Biochemist: The target is an Enterococcus ATP binding cassette (ABC) transporter protein, possibly a single domain.

Target: MEKPTQLTKSIGFFYVAKDNETKTSELSLLLSQKKAILIRAQWPSVPFLSVMDNVSLANKKGGDLEEVLPYVQLPLSALKKDRTELTPFEELKIQLLLALLSERETLLIENVLSTLTTNEVQTLLPLCQEIAEQFAVAIYLIHEDECFAHTPYTTYL

Starting minibinder: MTAEERLDELFELLKKVIKKHKLSPEEKEEFKKDVREYLKEFSNYTDFEFESDEEMEEFLEKL

A model of the two together, with the target as the first chain:
């Protein structure tokens, strides 16, 4: 048996309540095994380096940034900003970019919705659904607030 | 390129940033605080992981 517990690998966009200990424990195992990548509200970056330099440092596989940028709805000009000029939504999109460049099959998005405006959430949800389909990945939205649990874009787990 | 080689490359870049921007001792400690947060993300994107927090702090102390 390849895994000690139930496999969580699926293609799709899922909602996971943060207090679901069974599912969150399974997802934490994927992180420890380097099979998943974590996306947070704040993107940690090296000060004094440009956004582009920071992205390049994290792009270990050397993937084509310009090819992936449209899929995360991020213009190249965003990468030319100073890191302090990024909005929270732009930081989230940069992390999505890096996650896709990592080629890992599972993306975990933890506690980010409260940092976004309503319009940004309405943009993010269909974007994640499209990414999951286009890149054949599982995206897990892990959140405390039940108001986001039942959207037309996510499968509630 | 191995995760260790990437870490070495990062170290040299960080030293260059400190020198180029002529960081005061106080500014350098604030910089290291941000680098510490980045290093947690570095293991997220690479196969490299410090064996302990002490090992990571030794890396930061060399800057």
């Amino acid at each position: 048996m390849e895994k000690p517990t139930q496999l969580t690998k699926s293609i799709g966009f899922f909602y996971v309540a943060k207090d679901n200990e069974t599912k969150t424990s399974e997802l934490s195992l994927l992180l420890s095994q380097k099979k998943a990548i974590l996306i947070r509200a704040q993107w940690p970056s090296v000060p004094f380096l440009s956004v582009m330099d920071n992205v390049s440092l994290a792009n270990k596989k050397g993937g084509d940034l310009e090819e992936v940028l449209p899929y995360v709805q991020l213009p190249l000009s965003a990468l030319k900003k100073d890191r302090t000029e990024l909005t929270p939504f732009e930081e989230l999109k940069i992390q999505l970019l890096l996650a896709l460049l990592s080629e890992r099959e599972t993306l975990l998005i933890e506690n980010v919705l409260s940092t976004l405006t309503t319009n940004e959430v309405q943009t993010l949800l269909p974007l994640c659904q499209e990414i999951a389909e286009q890149f054949a990945v599982a995206i897990y939205l892990i959140h405390e607030d039940e108001c986001f649990a039942h959207t037309p874009y996510t499968t509630y787990l | 390129m191995t995760a260790e080689e990437r870490l070495d490359e990062l170290f040299e870049l960080l030293k260059k940033v400190i020198k180029k921007h002529k960081l005061s001792p106080e500014e350098k400690e604030e910089f290291k605080k941000d680098v510490r947060e980045y290093l947690k993300e570095f293991s997220n994107y690479t196969d490299f992981e410090f064996e302990s927090d002490e090992e990571m702090e030794e890396f930061l102390e060399k800057l």

Structural biologist: All structures and outcomes here are computed predictions, and real binding may differ.

Biochemist: Take L to Q at position 14 and L to Y at position 23 of the binder. First-helix L14 grazes target V46; loop residue L23 rests against target F48. Is predicted binding more or less avid?

Structural biologist: Far less avid, so the start remains the incumbent. No reliable pose emerges, and neither replacement can be singled out.

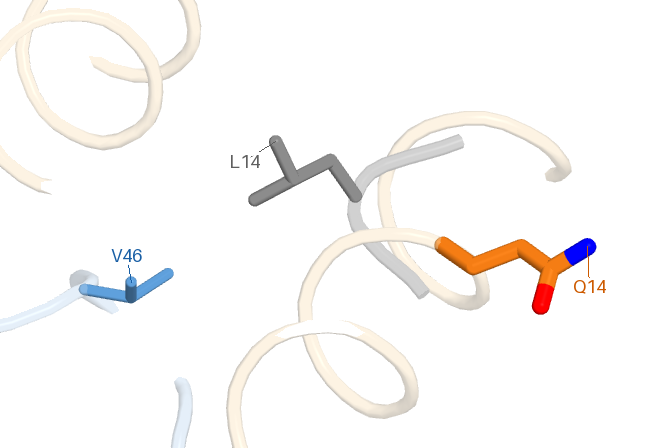
L to Q at position 14, overlaid on the earlier pose, with the old side chain gray, the new orange and target V46 blue. Dashes in these pictures mark polar contacts in a single prediction; a bond that most other predictions lack is treated as absent in the text.

Biochemist: Is H to G at position 21, where the first helix meets target F48, a predicted gain or loss?

Structural biologist: Seemingly a loss, with no dependable pose. Glycine removes the contacting ring and may loosen the helix.

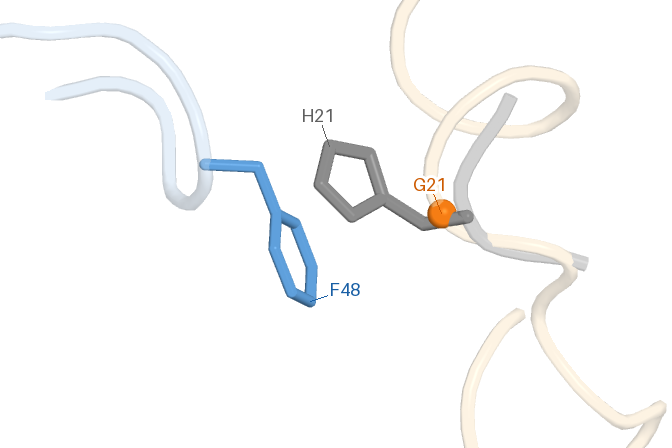
H to G at position 21, overlaid on the earlier pose beside target F48.

Biochemist: Second-helix Y38 lies against target S45 and V46. What's the predicted effect of Y to V at position 38?

Structural biologist: Positive; this becomes the incumbent. Valine adds target P44, and binder F42 reaches target L57 and A58, though some other contacts go. A smaller side chain probably lets the helix settle closer.

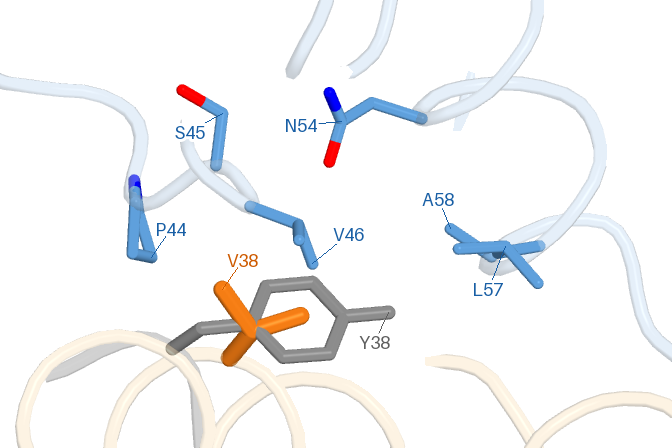
Y to V at position 38, near target P44, S45 and V46.

Biochemist: Now S to T at position 43 and E to I at position 49. Second-helix S43 skims target K34 and R104; loop residue E49 currently lacks a steady partner. More or less avid?

Structural biologist: Far less, as modelled. Neither newcomer makes firm contact, and binder L13, L23 and F31 each lose a hydrophobic partner, suggesting a shifted fit.

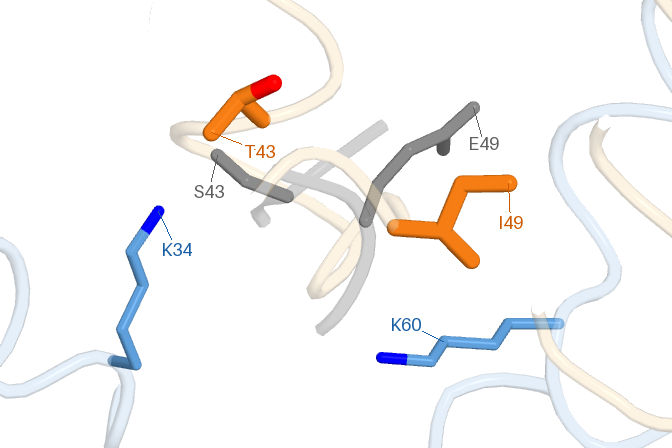
S to T at position 43 and E to I at position 49, with target K34 and K60.

Biochemist: Gain or loss for H to R at position 21, against target F48?

Structural biologist: A predicted loss. Arginine still meets that ring, but binder V38 leaves target P44. Compact histidine may fit better than a long, charged chain.

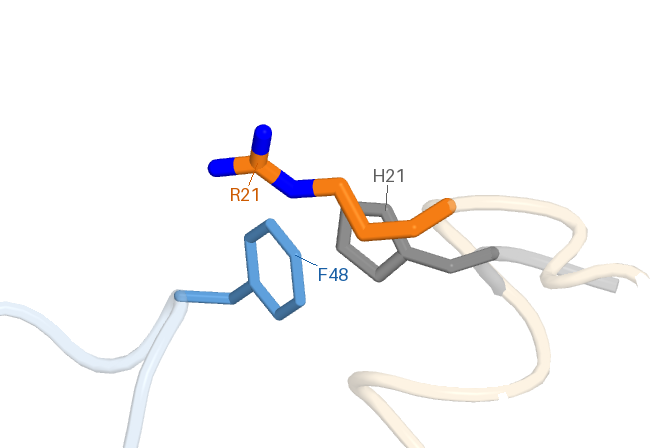
H to R at position 21, beside target F48.

Biochemist: What's the effect of R to F at position 6 with T to M at position 46? First-helix R6 and loop residue T46 both touch target K60, and hydrogen-bond to target K60 and R104 respectively.

Structural biologist: Positive in the prediction; both carry forward. Those hydrogen bonds go, but both newcomers lie against target K60, perhaps suiting its hydrocarbon stem.

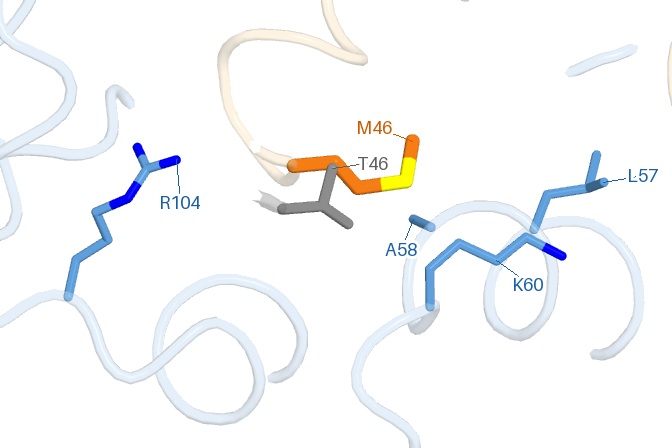
T to M at position 46, near target K60 and R104.

Biochemist: Second-helix F31 covers target V46, P47 and F48. Is F to Y at position 31 expected to bind more or less avidly?

Structural biologist: Less avidly. Tyrosine hydrogen-bonds to target P47's backbone but leaves V46. Its hydroxyl may be awkward on this greasy patch.

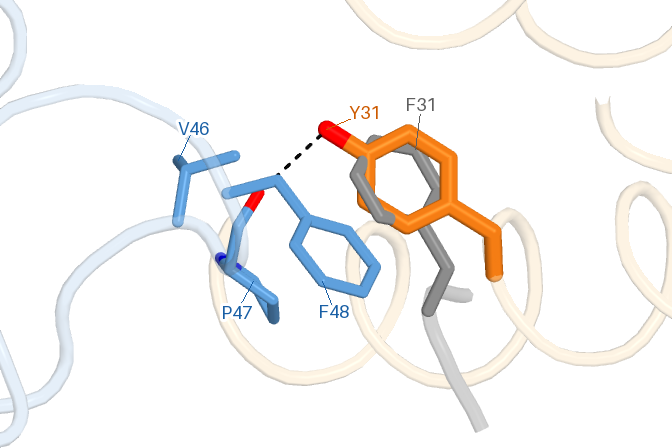
F to Y at position 31, with target V46, P47 and F48.

Biochemist: Is D to T at position 34, where the second helix touches target P47, a gain or loss?

Structural biologist: A modelled loss. Threonine keeps that contact, while binder E49 loses its salt bridge to target K34; the connection is unclear.

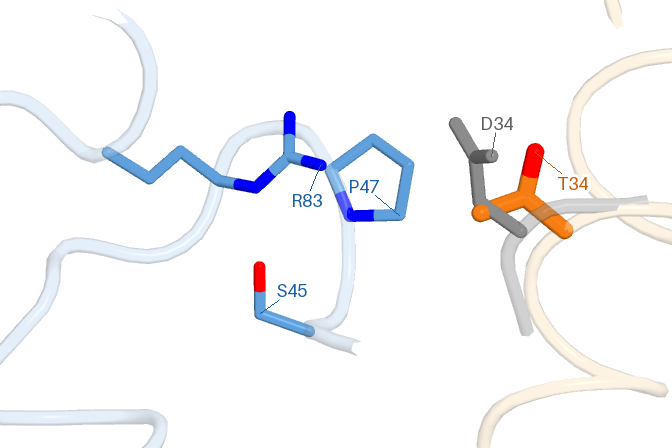
D to T at position 34, near target S45, P47 and R83.

Biochemist: Second-helix E37 brushes target P44, and binder M46 touches target K60. What's the predicted effect of E to I at position 37 with M to Q at position 46?

Structural biologist: About neutral; the incumbent stays. Isoleucine settles against target P44, and glutamine hydrogen-bonds to the target backbone at L57 and K60, perhaps merely replacing bonds to water.

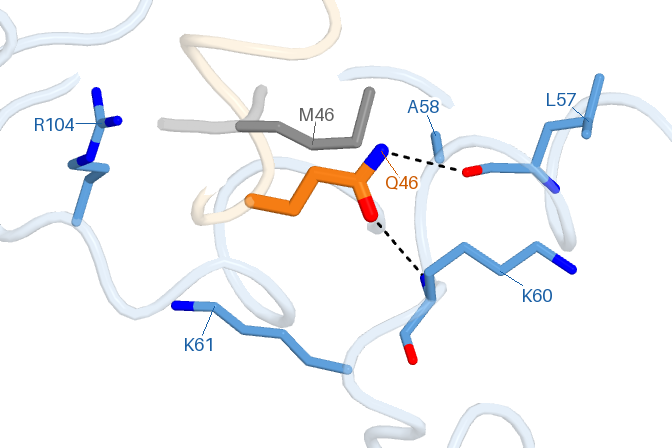
M to Q at position 46, near target L57 and K60.

Biochemist: Next, Y to V at position 45 and M to Y at position 46. Second-helix Y45 contacts target I37 and L98; its neighbour contacts target K60. More or less avid?

Structural biologist: Much less, by prediction. Valine moves to target P44 and tyrosine toward A58, while contacts with target V46, P47 and F48 thin out. Valine may be too short, though it isn't tested alone.

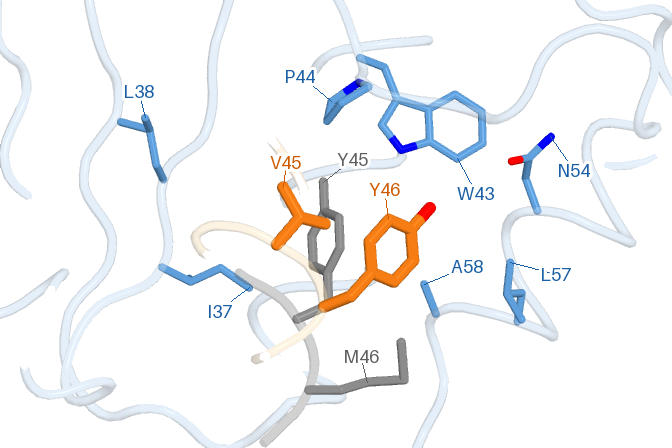
Y to V at position 45 and M to Y at position 46, with target I37, P44 and A58.

Biochemist: Gain or loss for E to M at position 41 with Y to I at position 45? Second-helix E41 touches target P44 and pairs with target R40; binder Y45 meets target I37 and L98.

Structural biologist: A computed gain, giving a new incumbent. The salt bridge goes, the packing stays, and isoleucine's backbone hydrogen-bonds to target R104. Together, these nonpolar chains may fit the hydrophobic surface better.

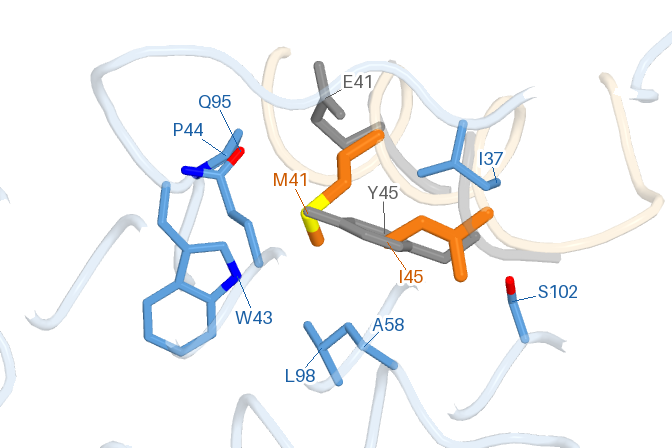
E to M at position 41 and Y to I at position 45, with target I37, P44 and L98.

Biochemist: Binder H21 touches target F48, and binder V38 spans target P44 to V46. What's the effect of H to R at position 21 with V to Y at position 38?

Structural biologist: Strongly negative in the prediction, without a trustworthy pose. Both residues fare worse in earlier comparisons, so both may contribute.

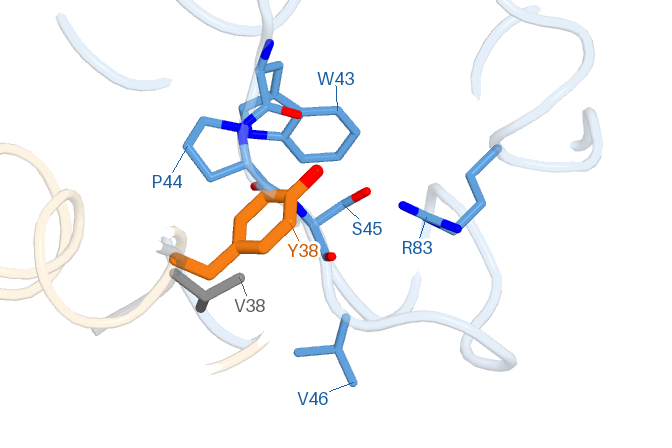
V to Y at position 38, overlaid on the earlier pose near target P44, S45 and V46.

Biochemist: Consider T to Q at position 2, a loop site without steady contacts, and F to V at position 31, over target V46 to F48. More or less avid?

Structural biologist: Far less, as computed. Glutamine stays unengaged and valine misses target V46. Losing the ring is the likelier cause, though unproven.

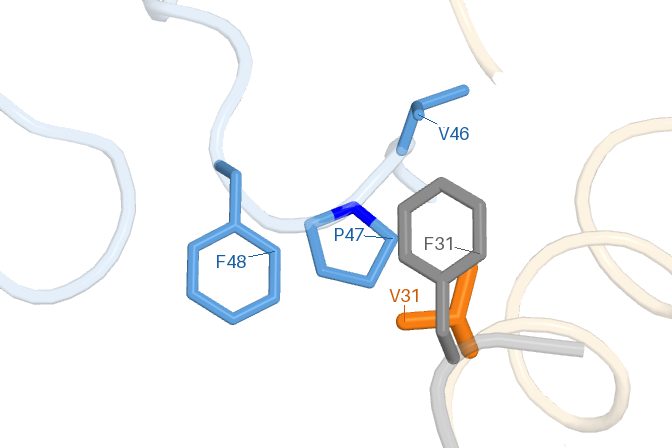
F to V at position 31, with target V46, P47 and F48.

Biochemist: On this incumbent, is F to Y at position 31, over that same patch, a predicted gain or loss?

Structural biologist: Seemingly a loss. Tyrosine keeps all three partners, so contacts don't explain it.

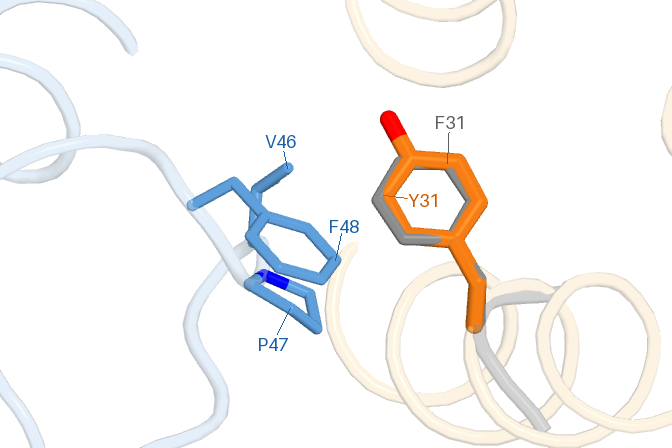
F to Y at position 31, beside target V46, P47 and F48.

Biochemist: What's the predicted effect of V to Y at position 38 alone, where valine spans target P44 to V46?

Structural biologist: Strongly negative. Tyrosine trades target P44 for L57, and binder L14, V17 and E37 lose contacts. Its bulk probably disturbs both helices' seating.

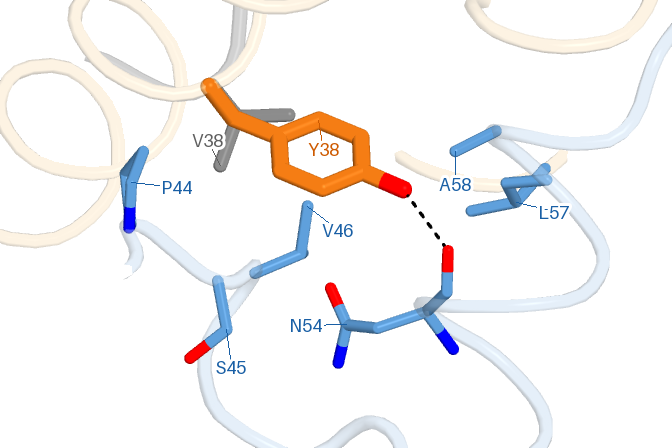
V to Y at position 38, near target P44, V46 and L57.

Biochemist: Now F to Y at position 31, over target V46 to F48, with S to P at position 43, whose backbone hydrogen-bonds to target K34. More or less avid?

Structural biologist: Far less, the prediction says. Tyrosine bonds to target P47's backbone but leaves V46. Proline loses serine's hydrogen bond and, lacking an amide hydrogen, may distort the helix.

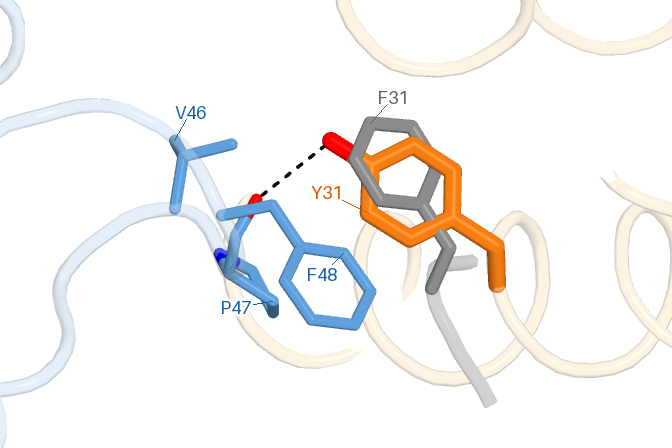
F to Y at position 31, near target V46, P47 and F48.

Biochemist: Gain or loss for M to Y at position 41, against target P44, with S to Y at position 43, bonded to target K34?

Structural biologist: A predicted wash; the incumbent stays. Binder Y41 adds target W43 and L98, and binder Y43 leans on target K34. Losses, including binder I45's bond to target R104, may offset that.

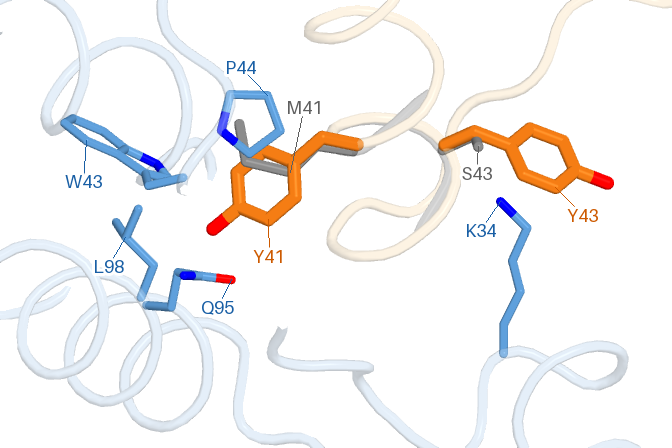
M to Y at position 41 and S to Y at position 43, with target K34, W43, P44 and L98.

Biochemist: Second-helix F42 covers target L57 and A58, while binder S43 bonds to target K34. What's the effect of F to R at position 42 with S to Y at position 43?

Structural biologist: Strongly negative, as modelled. Arginine swaps that packing for a hydrogen bond to target L57's backbone; tyrosine only grazes target K34 and R104. Since the previous variant tolerates this tyrosine, replacing the ring with a charge seems the likelier cause.

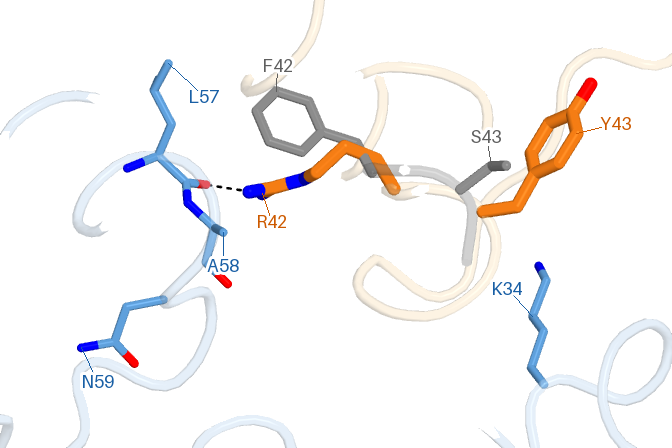
F to R at position 42 and S to Y at position 43, with target K34, L57 and A58.

Biochemist: Which design is best overall?

Structural biologist: The one carrying F6, V38, M41, I45 and M46, predicted to bind far better than the start, with a confidently modelled interface.

Final sequence: MTAEEFLDELFELLKKVIKKHKLSPEEKEEFKKDVREVLKMFSNIMDFEFESDEEMEEFLEKL

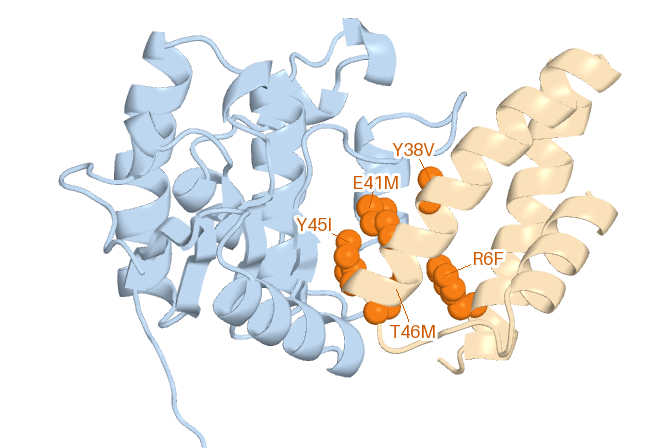
The final complex, target pale blue and binder pale orange, with side chains that differ from the start as orange spheres.

Biochemist: What does this target want from a binder?

Structural biologist: The predictions favor snug, largely nonpolar coverage of the target's P44 to L49 loop and nearby L57 and A58. The binder supplies aliphatic L10, L13, L14, V17 and L23, histidine at 21, aspartate at 34, phenylalanines at 31 and 42, and a small valine at 38. Binder M41, I45 and M46, each favored as part of a pair of replacements, extend the packing across target P44, I37, L98 and K60, while binder D47 and E49 form salt bridges with target R104 and K34.

They disfavor tyrosine at binder positions 31 and 38, glycine or arginine at 21, threonine at 34 and, less certainly, arginine at 42 or proline at 43. Extra hydrogen bonds alone do not reliably improve predicted binding.